# Nanobody variants against Nocardioides SsgA

The target is an SsgA family sporulation/cell division regulator from Nocardioides.

Target sequence: MDARGRSVELPAGLRYDPLDPWAVEIAFGRTGEEVRWLIGRELLMVGRTDPVGEGDVLVSPSIDERGRASVILELCSPSGRLIAQLSTRELTAFLDRTVAAVPPGTEQVDLDRLVAALVSASE

Starting nanobody, numbered sequentially along the chain: QLQLQESGPGLVKPSETLSLTCTVSGGSVSKVNVLLGWIRQPPGKGLEWIGHISYRGYTNYNPSLENRVTISVDTSKNQFSLKLSSVTAADTAVYYCARIDLTFPGNSKELVVYRGQGTLVTVSS

Backbone model:
Amino acid sequence: MDARGRSVELPAGLRYDPLDPWAVEIAFGRTGEEVRWLIGRELLMVGRTDPVGEGDVLVSPSIDERGRASVILELCSPSGRLIAQLSTRELTAFLDRTVAAVPPGTEQVDLDRLVAALVSASE
Amino acid sequence: QLQLQESGPGLVKPSETLSLTCTVSGGSVSKVNVLLGWIRQPPGKGLEWIGHISYRGYTNYNPSLENRVTISVDTSKNQFSLKLSSVTAADTAVYYCARIDLTFPGNSKELVVYRGQGTLVTVSS
């Protein structure tokens, strides 16, 4: 699928860093001119079966033109909207590798950042 | 608008269990990318993280407290709770419940935290 003149074929566009275990990075565009988004890992997991969103990101299950399971990513910014279609099978293989690296429930929270946010939190 | 409110006894006897409940309104306790947690501030000291529980129910507790802490969620009441066993005077503090939203706006990583007003729990005979 081509969104705003861009498409990214998985898994080449997805990256996971165990030191930032809550997020998956997805890259769009040509080498050297890539636009990168951070997307919650759990959002991608859930979005394979149920439409789910967080802020500027919507992830939903879909079916491609050949009837195969797919996942739609809708990413919104002030300059426009990017819609990408991912193979559910390839996304699942990628997510399984992230689970092997950092099992759910073992993700660490940056405690210094959490404490700092709590000092300034609104009630 | 999302709000959190702590409830529970303000006075607990030494060796007993401190039990607090956080009631959430304006949003669900059961939501992807949300952590539900408890923090405390002893008199004259800084904030201390107690622990949190994830959407899938995985708990992560402060190692100094982990053998005494239980955090659980009641989705039917839209509440989550803290139990801290075997309390001493050192556990006297203002206790806060918190909801931590892991968000990625504009290709950046943010923690958005919602916190209750806090409730003083005094451990005294």

All structures and binding effects described here are inferred by computation rather than observed in experiments.

## CDR3 and CDR2 contacts

Asn107Ser, in CDR3, is predicted to leave binding about the same as in the starting design, which serves as the template. The asparagine only grazes target Leu38, and the serine likewise brushes Leu38 and Arg36. Backbone hydrogen bonds form elsewhere with target Glu42 and Leu38, perhaps offsetting a lost salt bridge to Glu42 and a lost hydrogen bond to Arg113. The mutation is not kept.

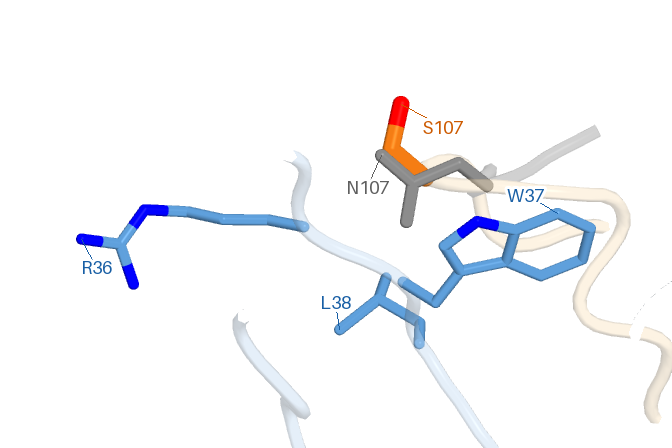
Asn107Ser beside target Arg36, Trp37 and Leu38, with the old side chain in gray, the new one in orange and target residues in blue. Throughout, dashed lines are the polar contacts of just the one model drawn; a bond that most other predictions lack is treated as absent in the text.

His52Met in CDR2 with Phe104Thr in CDR3 has little expected effect on affinity. Binder Phe104 lies against target Trp22, Ala23 and the strand from Leu38 to Gly40, and threonine trades this packing for a backbone hydrogen bond to Leu38. However, the nanobody shifts, its Met52 reaches target Trp22, and its Lys109 pairs with target Glu25. These gains may compensate for the missing ring. The template is unchanged.

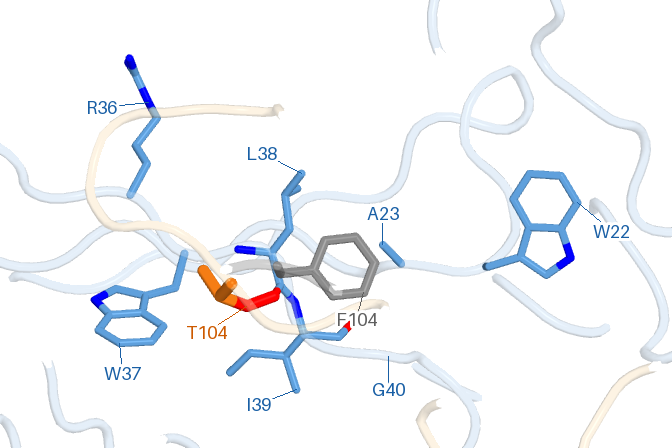
Phe104Thr with target Trp22, Ala23 and the stretch from Arg36 to Gly40.

With Asn60Ser in CDR2 and Ser108Ile in CDR3, predicted binding is essentially level, and neither is retained. Binder position 60 exchanges faint contact with target Glu107 and Gln108 for faint contact with Gly105. Binder position 108 skims target Leu38 with either side chain, so the extra hydrophobic surface apparently finds little to cover.

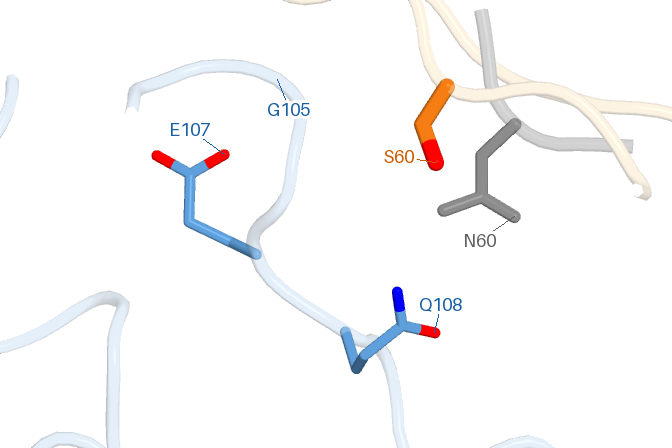
Asn60Ser near target Gly105, Glu107 and Gln108.

The CDR3 pair Asn107Leu and Val113Lys is expected to leave affinity much as it is. The leucine settles against target Arg36 and Trp37, where asparagine makes little contact. The lysine keeps valine's contact with target Ala117 but exchanges Leu118 for Ala121 along that helix, and contacts with target Arg113 are lost. Gains and losses may cancel, and the template stands.

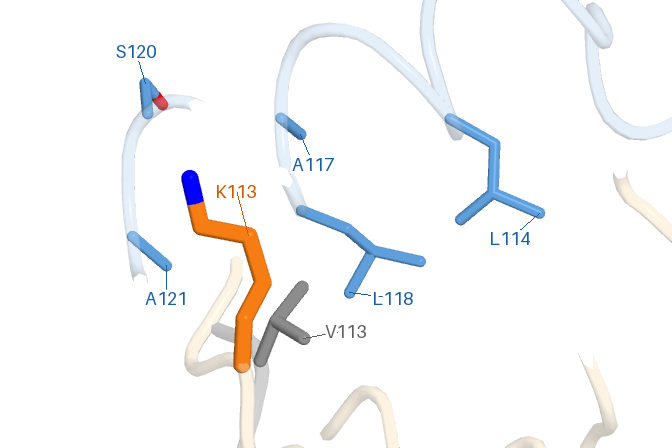
Val113Lys alongside target Leu114, Ala117, Leu118 and Ala121.

## CDR1 near target Trp22 and Glu42

Leu35Phe in CDR1 with Ser108Pro in CDR3 is predicted to diminish binding and is set aside. In the template, binder Leu35 rests on target Trp22, while binder Ser108 is peripheral. The variant cannot be placed reliably on the target, so its contacts are unknown. A bulkier ring might crowd the tryptophan, or proline might distort the loop, but the two effects cannot be separated.

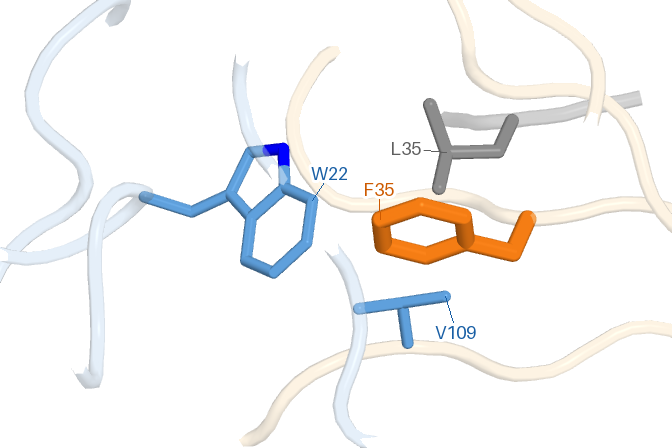
Leu35Phe with target Trp22 and Val109.

Asn33Leu, in CDR1, is expected to enhance affinity. Asparagine sits loosely near target Gly40, Glu42, Leu43 and Glu54, whereas leucine fits against Gly40, Glu42 and Glu54 and makes a backbone hydrogen bond to Glu42. Even glutamates offer nonpolar carbons below their charged tips, so closer packing is a plausible explanation. The predicted gain comes despite binder Arg56 losing its salt bridge to target Glu42. This variant becomes the template.

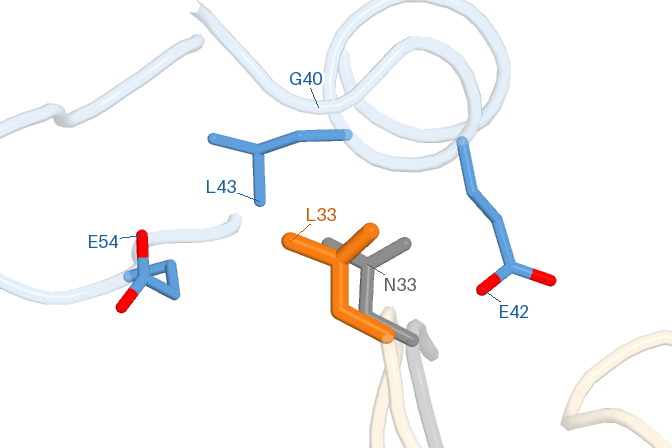
Asn33Leu among target Gly40, Glu42, Leu43 and Glu54.

## The loops around target Trp22, Leu38 and Pro104

Leu102Ser, in CDR3, is predicted to diminish binding sharply and is dropped. The leucine lies against target Trp22, and with serine no dependable binding arrangement emerges. A small polar side chain probably cannot replace the hydrophobic cover that leucine gives the indole ring.

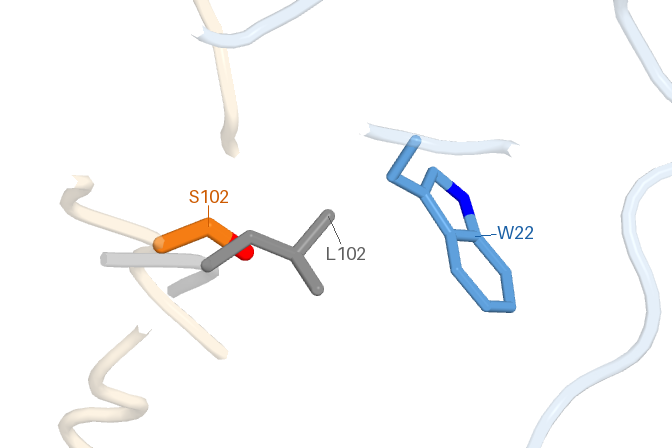
Leu102Ser next to target Trp22.

For Gly106Ile, also in CDR3, the expectation is greatly reduced affinity. Glycine lightly touches target Leu38, while isoleucine presses against target Trp37 and Ser77, and CDR1 gains contacts too. These additions do not explain the decline. The loop may need a backbone shape that glycine adopts more easily than a branched residue, and the template keeps glycine.

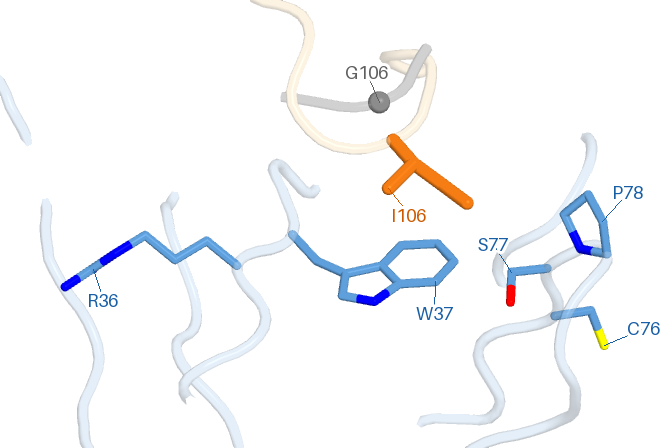
Gly106Ile with target Arg36, Trp37 and Ser77.

Phe104Leu is predicted to diminish binding substantially, so it is not adopted. Leucine still meets target Trp22 and Ala23 but loses the ring's contacts with Leu38 and Gly40. Phenylalanine seems to bridge the two patches, and here, unlike in the His52Met and Phe104Thr variant, no new contacts make up for its removal.

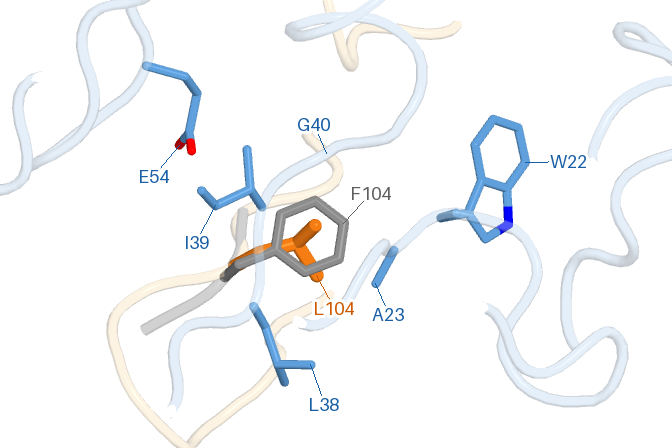
Phe104Leu with target Trp22, Ala23, Leu38 and Gly40.

Combining Tyr58Leu in CDR2 with Leu102Asp in CDR3 is expected to reduce affinity severely. In the template, the tyrosine lies on target Pro104 and Gly105 and the leucine on target Trp22. The variant yields no trustworthy complex and is discarded. A charge beside the tryptophan is probably costly, in line with Leu102Ser, though losing the tyrosine may also contribute.

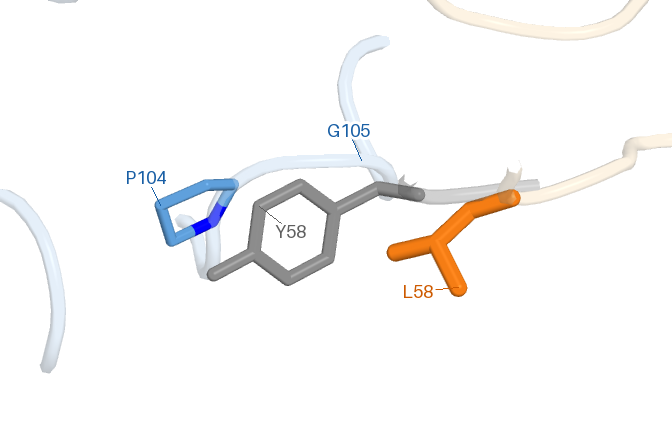
Tyr58Leu beside target Pro104 and Gly105.

## The target's C-terminal helix and the other loop contacts

Arg56Gly in CDR2 with Leu111Phe in CDR3 is predicted to boost binding, and both enter the template. The arginine only skirts target Glu42, Met45 and Val46, and glycine makes no lasting contact. The phenylalanine touches target Arg113 more lightly than leucine does. Direct contacts therefore do not explain the gain, although a new hydrogen bond from binder Asn107 to the backbone of target Leu38 may help. Neither mutation can be credited alone.

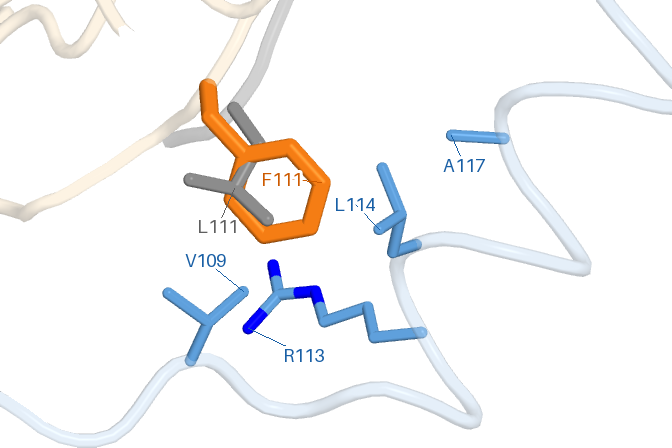
Leu111Phe near target Val109, Arg113, Leu114 and Ala117.

Affinity is expected to be much reduced by Phe104Met together with Phe111Trp. Tryptophan adds packing against target Arg113 and Leu114, but methionine retains only a glancing contact with Leu38 from the whole patch that binder Phe104 covers. Hydrogen bonds to the backbones of target Gly105 and Leu38 also disappear. The resemblance to Phe104Leu suggests that the lost ring matters, without isolating it. Neither mutation is kept.

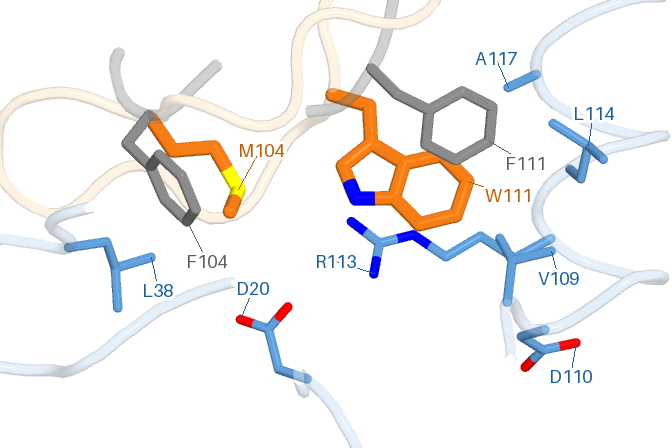
Phe104Met and Phe111Trp with target Asp20, Leu38, Arg113 and Leu114.

On its own, Tyr58Arg is predicted to diminish binding greatly. Both side chains lie against target Pro104 and Gly105, so the contacts alone give no reason. Aromatic rings often stack well on proline, and a flexible, charged arginine may be a poor substitute. Tyrosine stays.

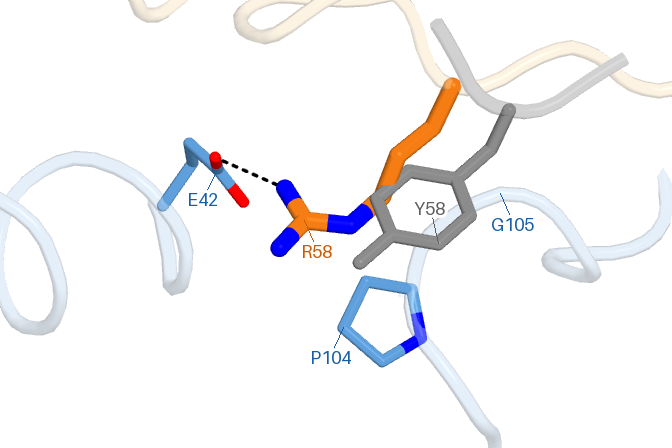
Tyr58Arg with target Glu42, Pro104 and Gly105.

Thr103Lys with Val113Tyr, both in CDR3, is expected to enhance affinity, and the pair is carried forward. Lysine, like threonine, hardly reaches target Glu54, although their opposite charges may attract. Tyrosine covers target Leu114 and Ala117, where valine covers Ala117 and Leu118. Elsewhere, binder Phe111 now meets target Trp22, and binder Arg115 hydrogen-bonds to the backbone of target Leu118. Binder Gly106 replaces Asn107 in bonding to target Leu38. The benefit may come from this resettling of the loop, with each mutation's share unknown.

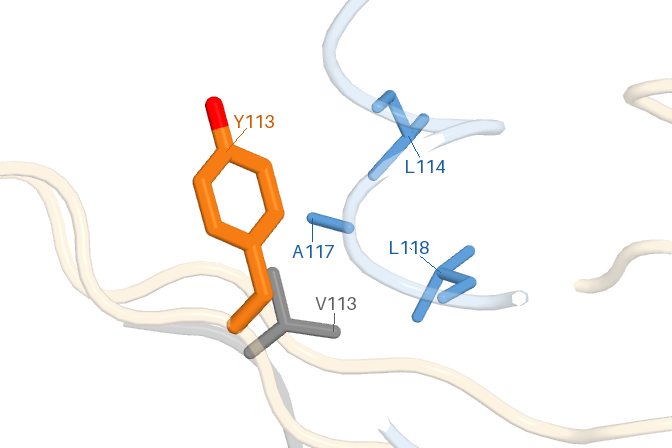
Val113Tyr against target Leu114, Ala117 and Leu118.

Leu33Asn with Leu102Ile is predicted to diminish binding, leaving the template as it is. Asparagine preserves the backbone hydrogen bond to target Glu42 but gives up packing against Gly40 and Glu54, while isoleucine still contacts target Trp22. This supports packing as the advantage of binder Leu33, though isoleucine's different branching could also carry a cost.

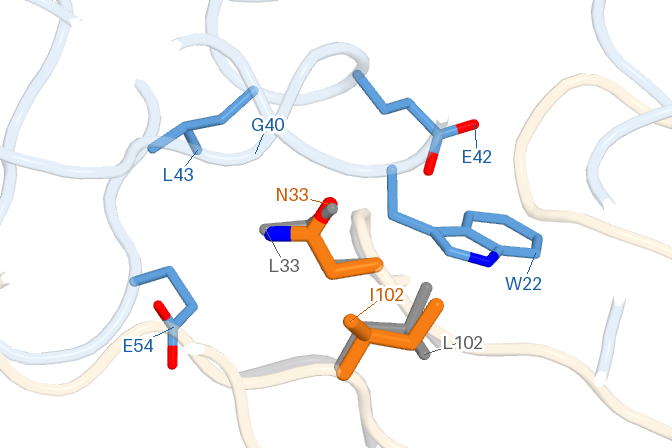
Leu33Asn and Leu102Ile with target Trp22, Gly40, Glu42 and Glu54.

## The whole interface

The best design overall carries Asn33Leu, Arg56Gly, Thr103Lys, Leu111Phe and Val113Tyr. Together they are predicted to boost binding greatly over the start, and the interface is modelled with confidence.

Final sequence: QLQLQESGPGLVKPSETLSLTCTVSGGSVSKVLVLLGWIRQPPGKGLEWIGHISYGGYTNYNPSLENRVTISVDTSKNQFSLKLSSVTAADTAVYYCARIDLKFPGNSKEFVYYRGQGTLVTVSS

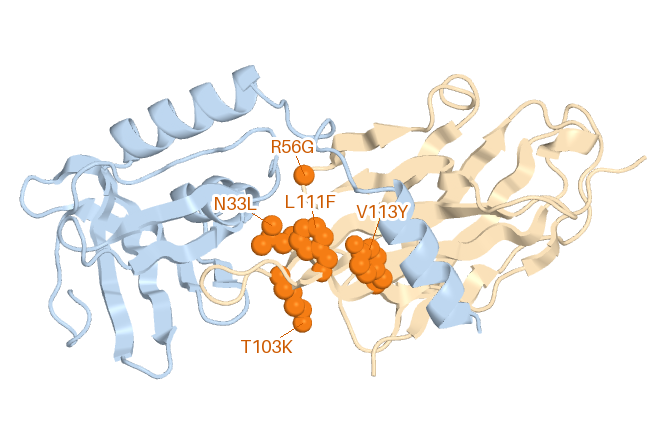
The final complex, with the target in pale blue, the binder in pale orange and side chains that differ from the start as orange spheres.

The predictions favor hydrophobic cover for target Trp22, supplied by binder Leu35, Leu102, Phe104 and Phe111. The ring at binder position 104 also reaches the target's Leu38 strand, where binder Gly106 pairs backbone to backbone. Leucine is preferred to asparagine at binder position 33, and tyrosine suits position 58 against target Pro104.

The target's C-terminal helix takes largely nonpolar partners: binder Ile100 and Tyr113, plus framework Ile39, Leu47 and Trp49. Of these, only position 113 is varied. Binder Tyr113 is favored jointly with Lys103, as is Phe111 with Gly56, while position 107 tolerates the changes tried.

The predictions argue against small polar or acidic residues at binder position 102, isoleucine at 106, arginine at 58, Phe35 combined with Pro108, and removal of the ring at 104 without adequate compensation. Extra contacts alone do not reliably raise predicted affinity.